LolB, an outer-membrane lipoprotein from Burkholderiales, poses a problem of mixed chemistry: at this site a binder must cover a hydrophobic loop while also accommodating strands where arginines lie among leucines and small polar residues. Every structure and outcome here comes from computation, not experiment.

The target sequence: MTNRAVGRRRFLSIAVLPPAIWLAGCATPPAPAPGAADLWSGRLNLQLDGDPPQNYSAGFELAGNAARGEIKLFSPFGQTVASATWSSQGATLKRGEETRQYPDMATLTTELTGTALPIAPLFDWLRGQPTSLDGWEVDLTQHPQGRLSARRLHPLPGARLRVLFQ

The starting minibinder, 74 residues long: NRFRRWFVREFGEERYEEFERRYREEAAALGDPSRITPEMVRRLASFVVMEDDEDFVEPDFDDAVAQSYLDLVQ

Structure prediction before any mutation:
């Protein structure tokens, strides 16, 4: 019956090895595990510099990660105007009762707005990480206040994405 | 009107005219204006100022100010 692993008294004295705790707690927050899911909500604005220029504003809820997730878009008065899901199998856009399938989010966002949008980098930017994307500049200086913006400098026409999040 | 005075002071007349235009559009889409709440007014104001605001100024007003607009238009 002697449960040696449980009743060993020698760990009492050794358990005081706080030196291992010296790590000074300067541990950076762990990177999210692969497949980890985020949940973000707020408001966004997309300006496209075309002719004519276009301007889109919506409330949003964003869930998941770059590999798999969902975004819902809302009017100012809270009506769902569109939603999209993505995975390794492709992307689905729902608008009203209409559902359409696309090979990826770049194709889907091009259909929705007229240009491909950077959904995958957006997850990093929402986390406060200034992940590089060719042709874009991100501004995270107001990220602690729940704000970010990004501008597409090329290809033309340019674009600007602004996000208020929580 | 208290809301109009506040809004014009903070964001200017052009932005207020855009707010009113968007309000009529959203109210028509909703179908029943009595369902419009002060929080919805605040969200609409946020959308309108966000479109041109380089500094991301979030509208900061309480429900009483928002209600004054609803009392005016309903």
């Amino acid at each position: 019956m002697t449960n040696r692993a449980v009743g060993r008294r020698r760990f009492l004295s050794i358990a005081v090895l706080p030196p291992a705790i010296w790590l000074a707690g300067c541990a950076t927050p762990p990177a999210p595990a692969p497949g980890a899911a985020d949940l973000w909500s707020g408001r966004l604005n997309l300006q496209l510099d075309g002719d004519p220029p276009q301007n889109y504003s919506a409330g949003f809820e964003l869930a998941g990660n770059a590999a798999r997730g969902e975004i819902k878009l809302f009017s100012p008065f809270g009506q769902t105007v569109a939603s999209a899901t993505w995975s390794s199998q492709g992307a689905t856009l729902k608008r009203g009762e209409e559902t359409r399938q696309y090979p990826d989010m770049a194709t889907l966002t091009t259909e929705l707005t007229g240009t491909a949008l950077p959904i995958a980098p957006l997850f990093d930017w929402l986390r406060g990480q200034p992940t590089s994307l060719d042709g874009w500049e991100v501004d995270l200086t107001q990220h602690p206040q729940g704000r970010l913006s990004a501008r597409r400098l090329h290809p033309l026409p340019g674009a600007r994405l602004r996000v208020l999040f929580q | 009107n208290r809301f109009r005075r506040w809004f014009v002071r903070e964001f200017g007349e052009e932005r207020y005219e855009e707010f009113e235009r968007r309000y009529r559009e959203e109210a028509a889409a909703l179908g029943d204006p009595s369902r419009i709440t002060p929080e919805m007014v605040r969200r609409l104001a946020s959308f309108v100022v966000m479109e041109d605001d380089e500094d991301f100024v979030e509208p900061d007003f309480d429900d009483a100010v928002a209600q004054s607009y609803l009392d005016l238009v309903q």

Target residues are marked as LolB's, and all others belong to the binder. Initially, helices 2 and 3 surround LolB's loop residues P76 and F77, helix 3 continues across the strands, and the loop after it meets LolB's R43, R147, R160 and R162. Each mutant derives from the parent sequence, the best design so far, and its replacements carry forward only if it improves on that parent.

The first mutant pairs L30T in helix 2, where leucine grazes LolB's F77 and Q79, with E54L, where a loop glutamate forms a salt bridge with LolB's R160. The pair is a predicted loss for binding. T30 rests against LolB's F77, but L54 only brushes LolB's R162. The missing charge pair is a plausible cause.

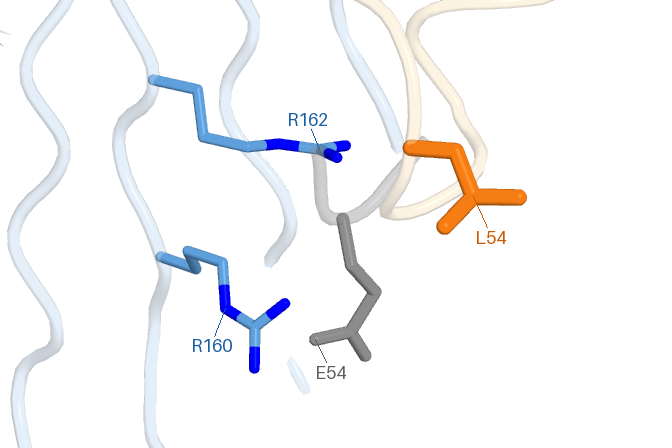
E54L, with the old side chain gray, the new one orange, and LolB's R160 and R162 blue. The close-ups each come from a single predicted structure, whose polar contacts are dashed; the text counts only contacts that most of the models share.

In helix 3, R43Q and S46A replace residues that hydrogen-bond to LolB's P76 backbone and LolB's own R43, respectively. Predicted binding goes up, and this becomes the parent sequence. Both hydrogen bonds vanish and the new side chains make only glancing contact, so the contacts leave the gain unexplained.

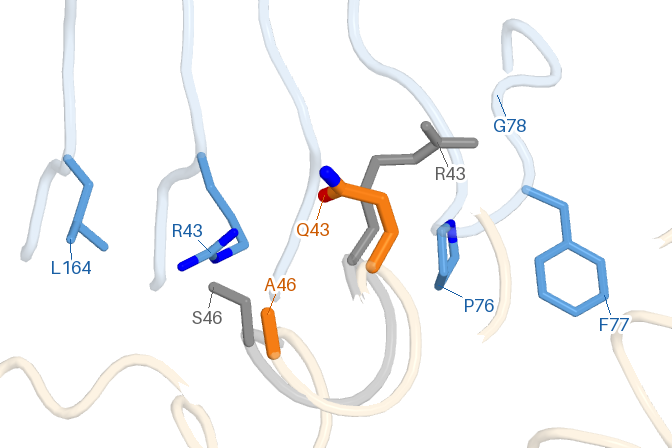
R43Q and S46A beside LolB's R43, P76 and F77.

Next come E26L, F47K, E51I and E58I. E26 lies against LolB's P76 and F77, F47 spans LolB's R43, S57, A58, S75 and P76, E51 hydrogen-bonds to LolB's N55 and S57, and E58 pairs with LolB's R43. The mutant is predicted to be a far poorer binder, and cannot be placed reliably. Burying lysine beside arginine while removing three acids may be responsible.

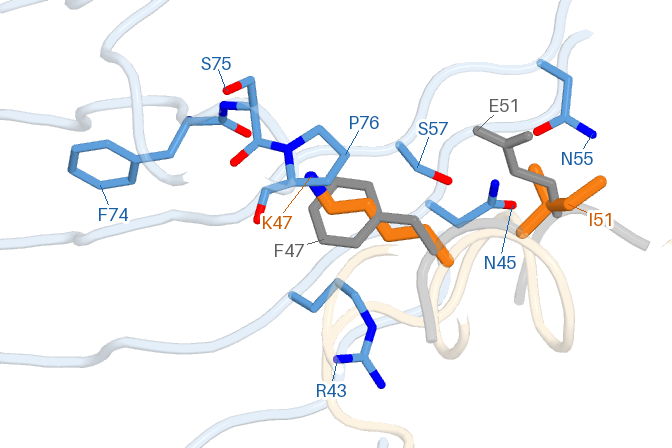
F47K and E51I, laid onto the parent's pose, near LolB's R43, N55, S57 and P76.

E51Q alters the same helix 3 glutamate, while F56E replaces a loop ring lying on LolB's R147, R162 and L164. This sequence is expected to bind more loosely. The binder shifts, Q51 lacks the bond to LolB's S57, and E56 scarcely reaches LolB's R147. Opposite charge apparently cannot substitute for the ring's packing, though either replacement could contribute.

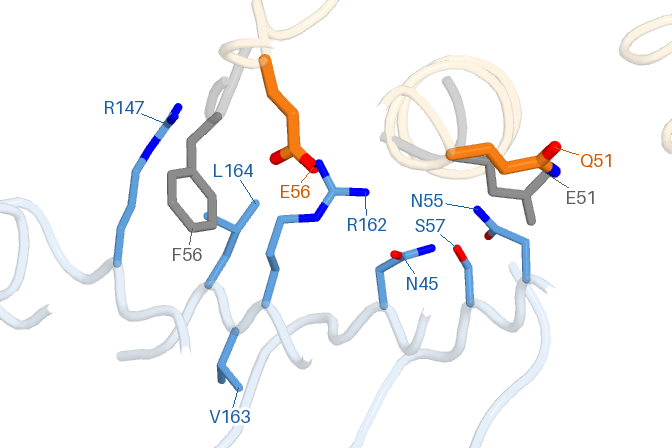
E51Q and F56E with LolB's N55, S57, R147 and R162.

A29Y, at a helix 2 position skimming LolB's Q79, accompanies F47V, E51L and E58F, whose original residues engage LolB's R43, N55 and S57. The model suggests much lower affinity, with no dependable binding geometry. A smaller side chain at 47 and the loss of polar partners at 51 and 58 are all suspects.

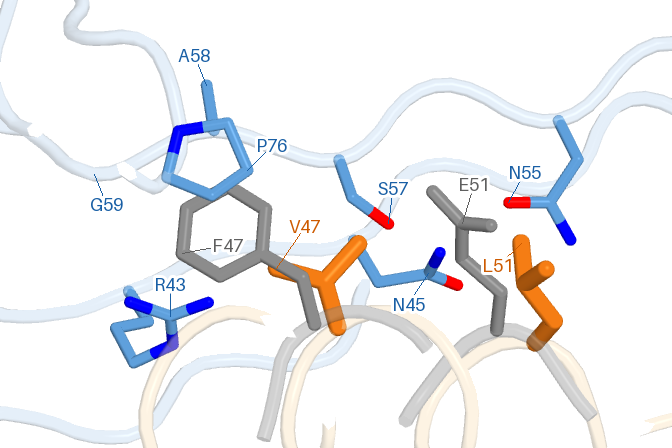
F47V and E51L near LolB's R43, N55, S57 and P76.

M50L changes a helix 3 methionine that lies across LolB's R43, L44, N45, R162 and L164. It greatly hurts computed binding. Leucine keeps the backbone hydrogen bond to LolB's R162 but loses the packing, suggesting that in this setting the shorter, branched side chain fits the strands poorly.

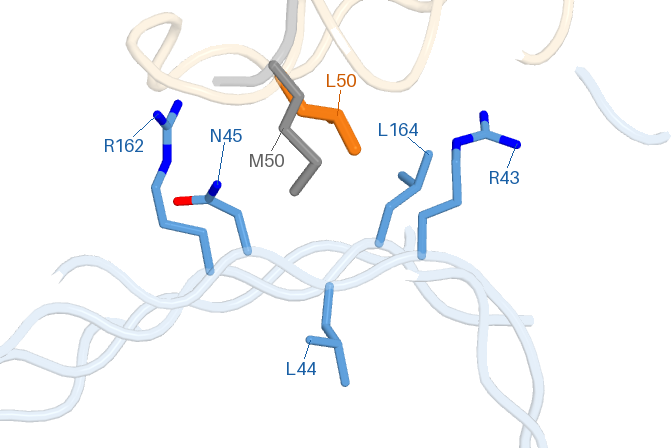
M50L among LolB's R43, L44, N45, R162 and L164.

A27G removes a helix 2 methyl group close to LolB's F77, and L44S replaces a helix 3 leucine covering LolB's P76 and F77. Together they are a large predicted loss. S44 retains contact only with LolB's P76. Reduced hydrophobic cover probably matters, and glycine may also loosen the helix.

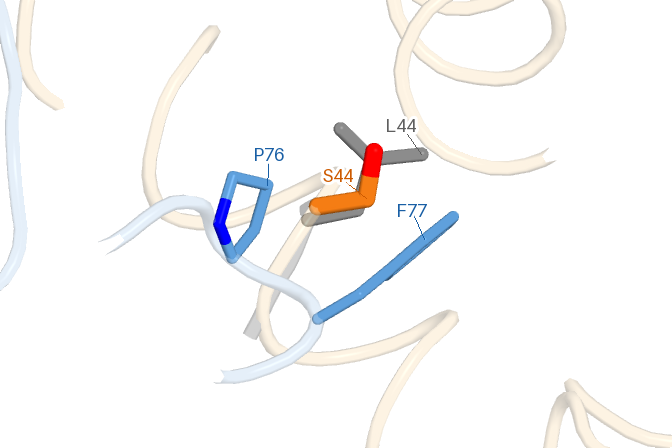
L44S beside LolB's P76 and F77.

L44S returns with F56Y, which adds a hydroxyl to the ring on LolB's R147, R162 and L164. Modelled binding drops sharply against the parent sequence. S44 hardly meets the target loop, while Y56 hydrogen-bonds to LolB's R43 but leaves LolB's R162. Both serine mutants point toward a need for leucine's bulk, although neither isolates it.

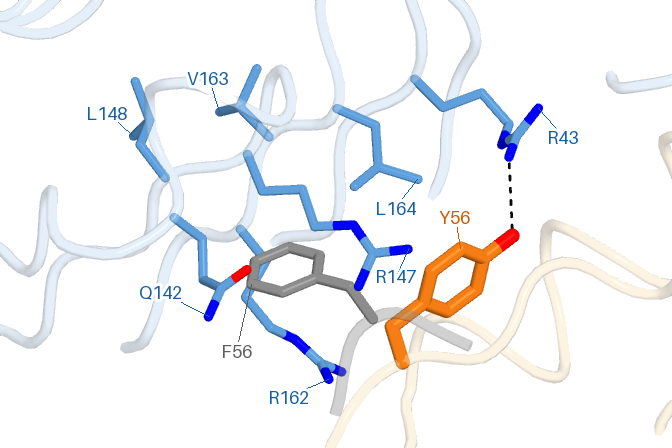
F56Y with LolB's R43, R147, R162 and L164.

W6E in helix 1 and R15S and E18R in helix 2, all without stable target contacts, are combined with M50L at the methionine lying across the strands. The result is predicted to be a better binder and becomes the parent sequence. The binder repositions: L50 now packs against LolB's N45 and L164, A46 against LolB's R43 and F56 against LolB's L148, while D55 gains a backbone bond to LolB's R162. Since M50L alone is unfavorable, the distant replacements seem to change how the interface seats.

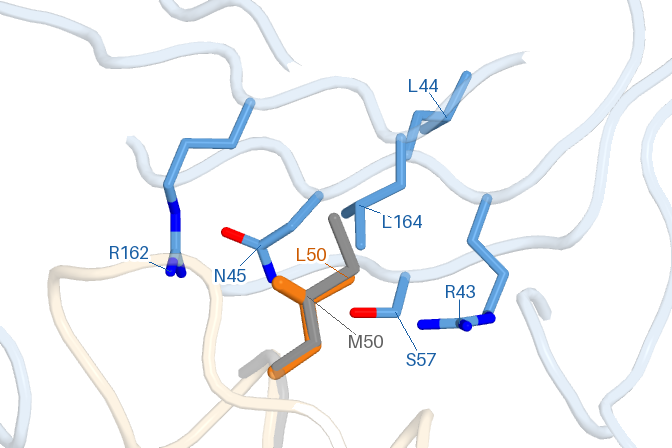
M50L, with the old binder laid onto the new pose, near LolB's N45, R162 and L164.

R22F replaces a helix 2 arginine resting on LolB's P76. The mutant is expected to bind far more loosely. Phenylalanine finds no lasting contact, and D55, F56 and E58 each lose an interaction. The flexible arginine may help position the whole binder.

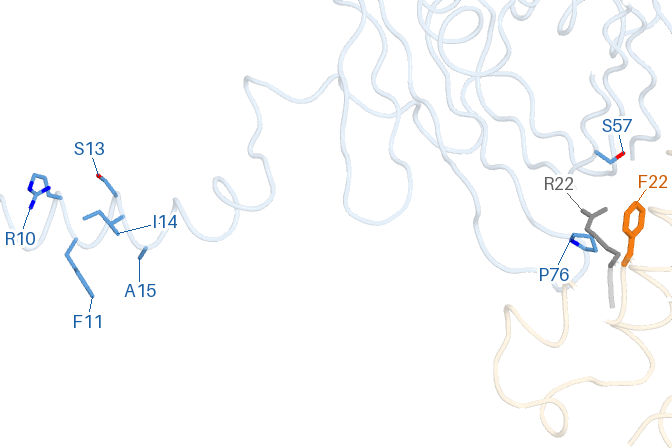
R22F with LolB's F11, I14 and P76.

F47D replaces the ring spanning the target's strands and loop, and L50W enlarges the leucine on LolB's N45 and L164. The model puts affinity lower than before. D47 forms a salt bridge with LolB's R43 as E58 loses its own, and W50 packs broadly. Those additions seemingly fail to repay the lost aromatic coverage at 47.

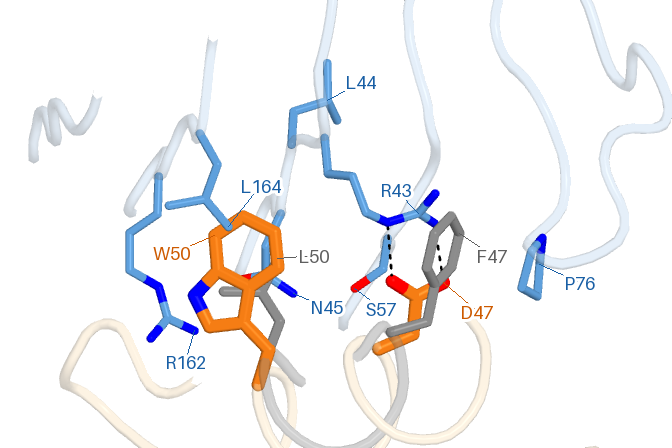
L50W and F47D among LolB's R43, N45, S57 and R162.

L50M restores methionine over LolB's N45 and L164, while E51D shortens the acid bonded to LolB's N55 and S57. The pair neither clearly helps nor hurts predicted binding, so the parent sequence stays. Methionine packs more widely and aspartate keeps both partners, but A46 and E58 lose contacts, possibly offsetting any benefit.

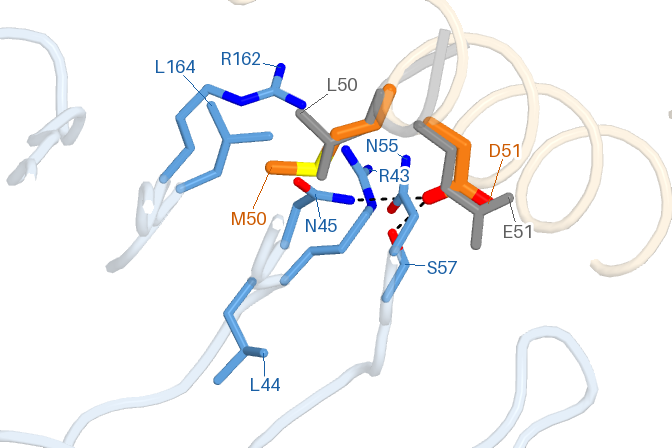
L50M and E51D with LolB's N45, N55, S57 and L164.

E26Q and I36R change a helix 2 glutamate on LolB's P76 and F77 and a loop isoleucine on LolB's F77. They are a heavy predicted loss, and no trustworthy complex emerges. Arginine probably suits the hydrophobic surroundings poorly, though removing the acid could also matter.

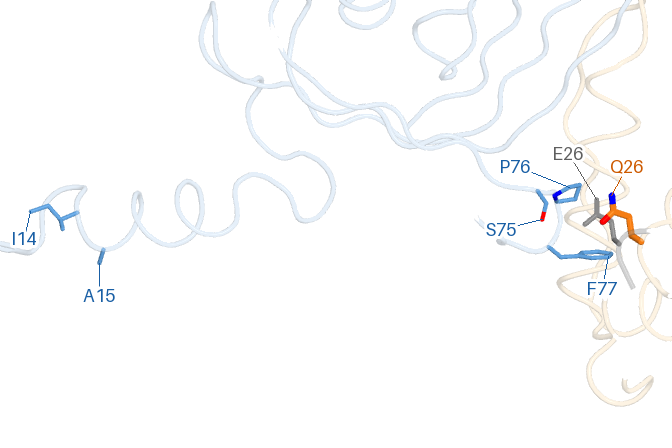
E26Q near LolB's S75, P76 and F77.

E25W alters a helix 2 residue with no persistent target contact. Computed binding is far below that of the parent sequence. The binder shifts, yet tryptophan also finds no steady partner, so direct contacts offer no explanation.

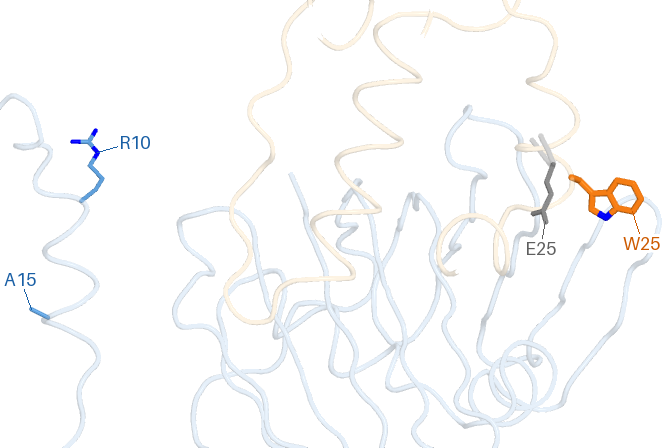
E25W with LolB's R10 and A15.

E51R reverses the charge of the residue bonded to LolB's N55 and S57. It is predicted to leave a much poorer binder. Arginine still lies against LolB's N55 but loses the hydrogen bonds. The position probably favors an acceptor for the serine hydroxyl, and the basic surface may repel added positive charge.

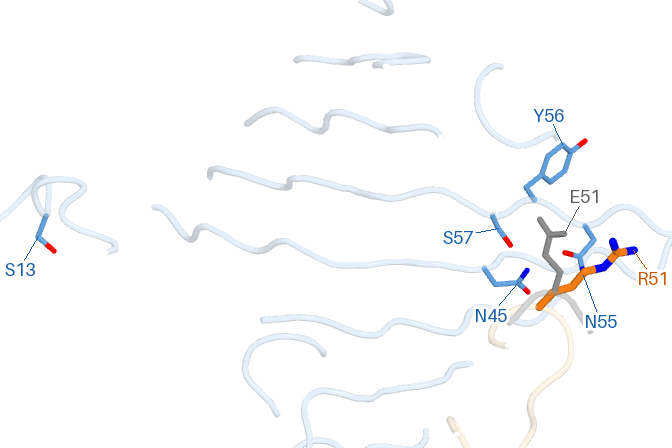
E51R beside LolB's N45, N55 and S57.

E26K reverses the charge next to LolB's P76 and F77. This sequence is modelled as binding much more loosely. Lysine keeps only LolB's F77, which Y23 no longer covers, and D55 and E58 lose bonds farther away. Glutamate may help organize helix 2 around the target loop.

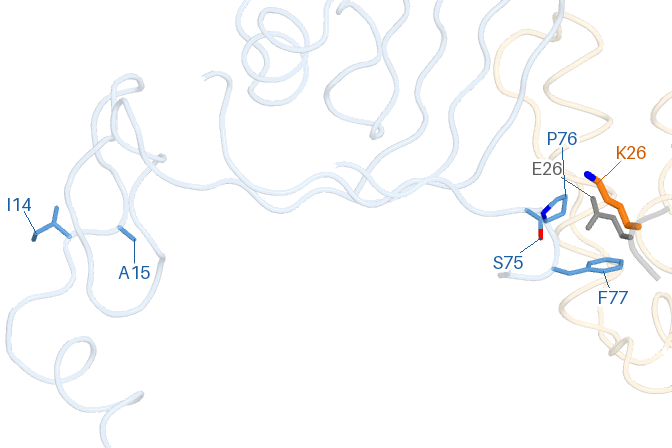
E26K near LolB's S75, P76 and F77.

Another mutant combines E25R, L30A, E51W and D55S. The first two positions have little or no target contact, E51 bonds to LolB's N55 and S57, and D55 to LolB's R162. The model suggests far lower affinity. In a shifted complex, W51 packs around LolB's N45, which L50 leaves, and S55 makes a backbone bond to LolB's R147. The bulky tryptophan may pull helix 3 out of register.

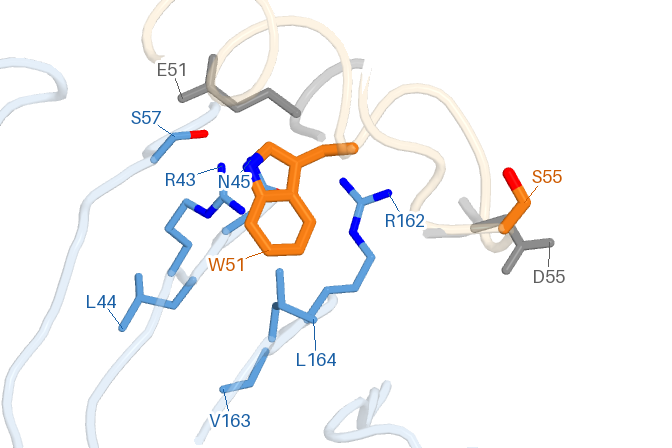
E51W and D55S, with the old binder laid onto the new pose, near LolB's R43, N45 and R162.

D53N neutralizes a loop aspartate that has a backbone hydrogen bond to LolB's R162. It helps predicted binding and joins the parent sequence. Asparagine keeps that bond, while F56 loses its backbone bond to LolB's R147. The contacts do not account for the gain, although an altered loop conformation is conceivable.

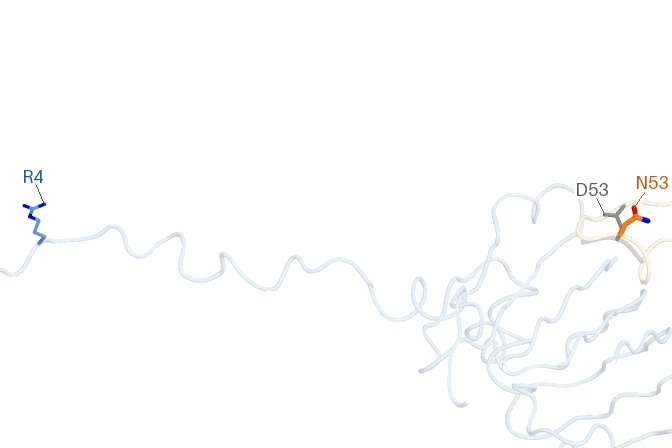
D53N with LolB's R4.

A46E replaces the alanine against LolB's R43, and F56Y the ring on LolB's R147, L148, S149, R162 and L164. Together they badly hurt computed binding. E46 pairs with LolB's R43, but E58 loses its salt bridges and Y56 packs only against LolB's L164. The acids may compete for one arginine, and the hydroxyl may unseat the ring.

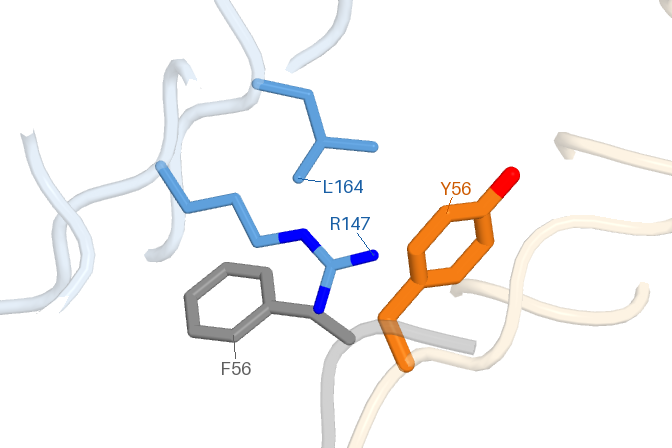
F56Y, with the old binder laid onto the new pose, beside LolB's R147 and L164.

The best design carries W6E, R15S, E18R, R43Q, S46A, M50L and D53N. Its interface is confidently modelled, and it is predicted to bind far better than the start.

Its sequence: NRFRREFVREFGEESYERFERRYREEAAALGDPSRITPEMVRQLAAFVVLEDNEDFVEPDFDDAVAQSYLDLVQ

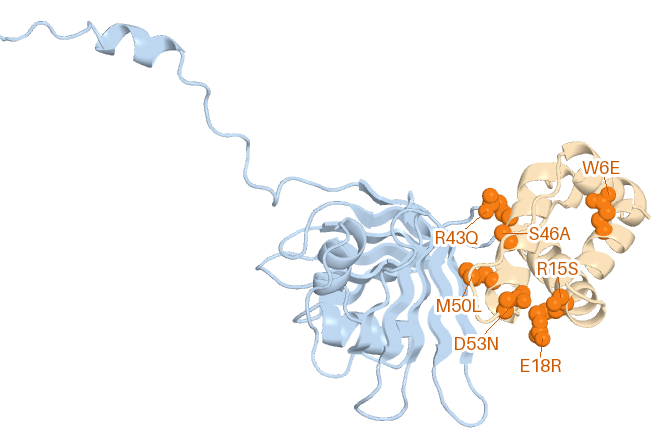
The final complex, with LolB pale blue, the binder pale orange, and side chains that differ from the start as orange spheres.

The predictions favor a binder that encloses LolB's P76 and F77 with hydrophobic Y23, I36, M40 and L44, flanked by the long side chains of R22 and E26. Over the strands they favor phenylalanine at 47 and 56 and a small residue at 46, though these positions are only ever changed alongside others. Position 50 takes leucine or methionine, with leucine depending on the surrounding sequence. The preferred polar contacts are an acid at 51 for LolB's S57, glutamate at 58 for LolB's R43 and R147, and backbone bonds from residues 53 to 55 to LolB's R160 and R162, with asparagine at 53.

The predictions disfavor positive charge at 26 or 51, the bulky aromatics tried at 22 and 25, and polar replacements of the hydrophobic anchors. Despite the target's many arginines, every mutant with a new acid at 46, 47 or 56 fares worse, so charge pairing appears useful only where the packing survives.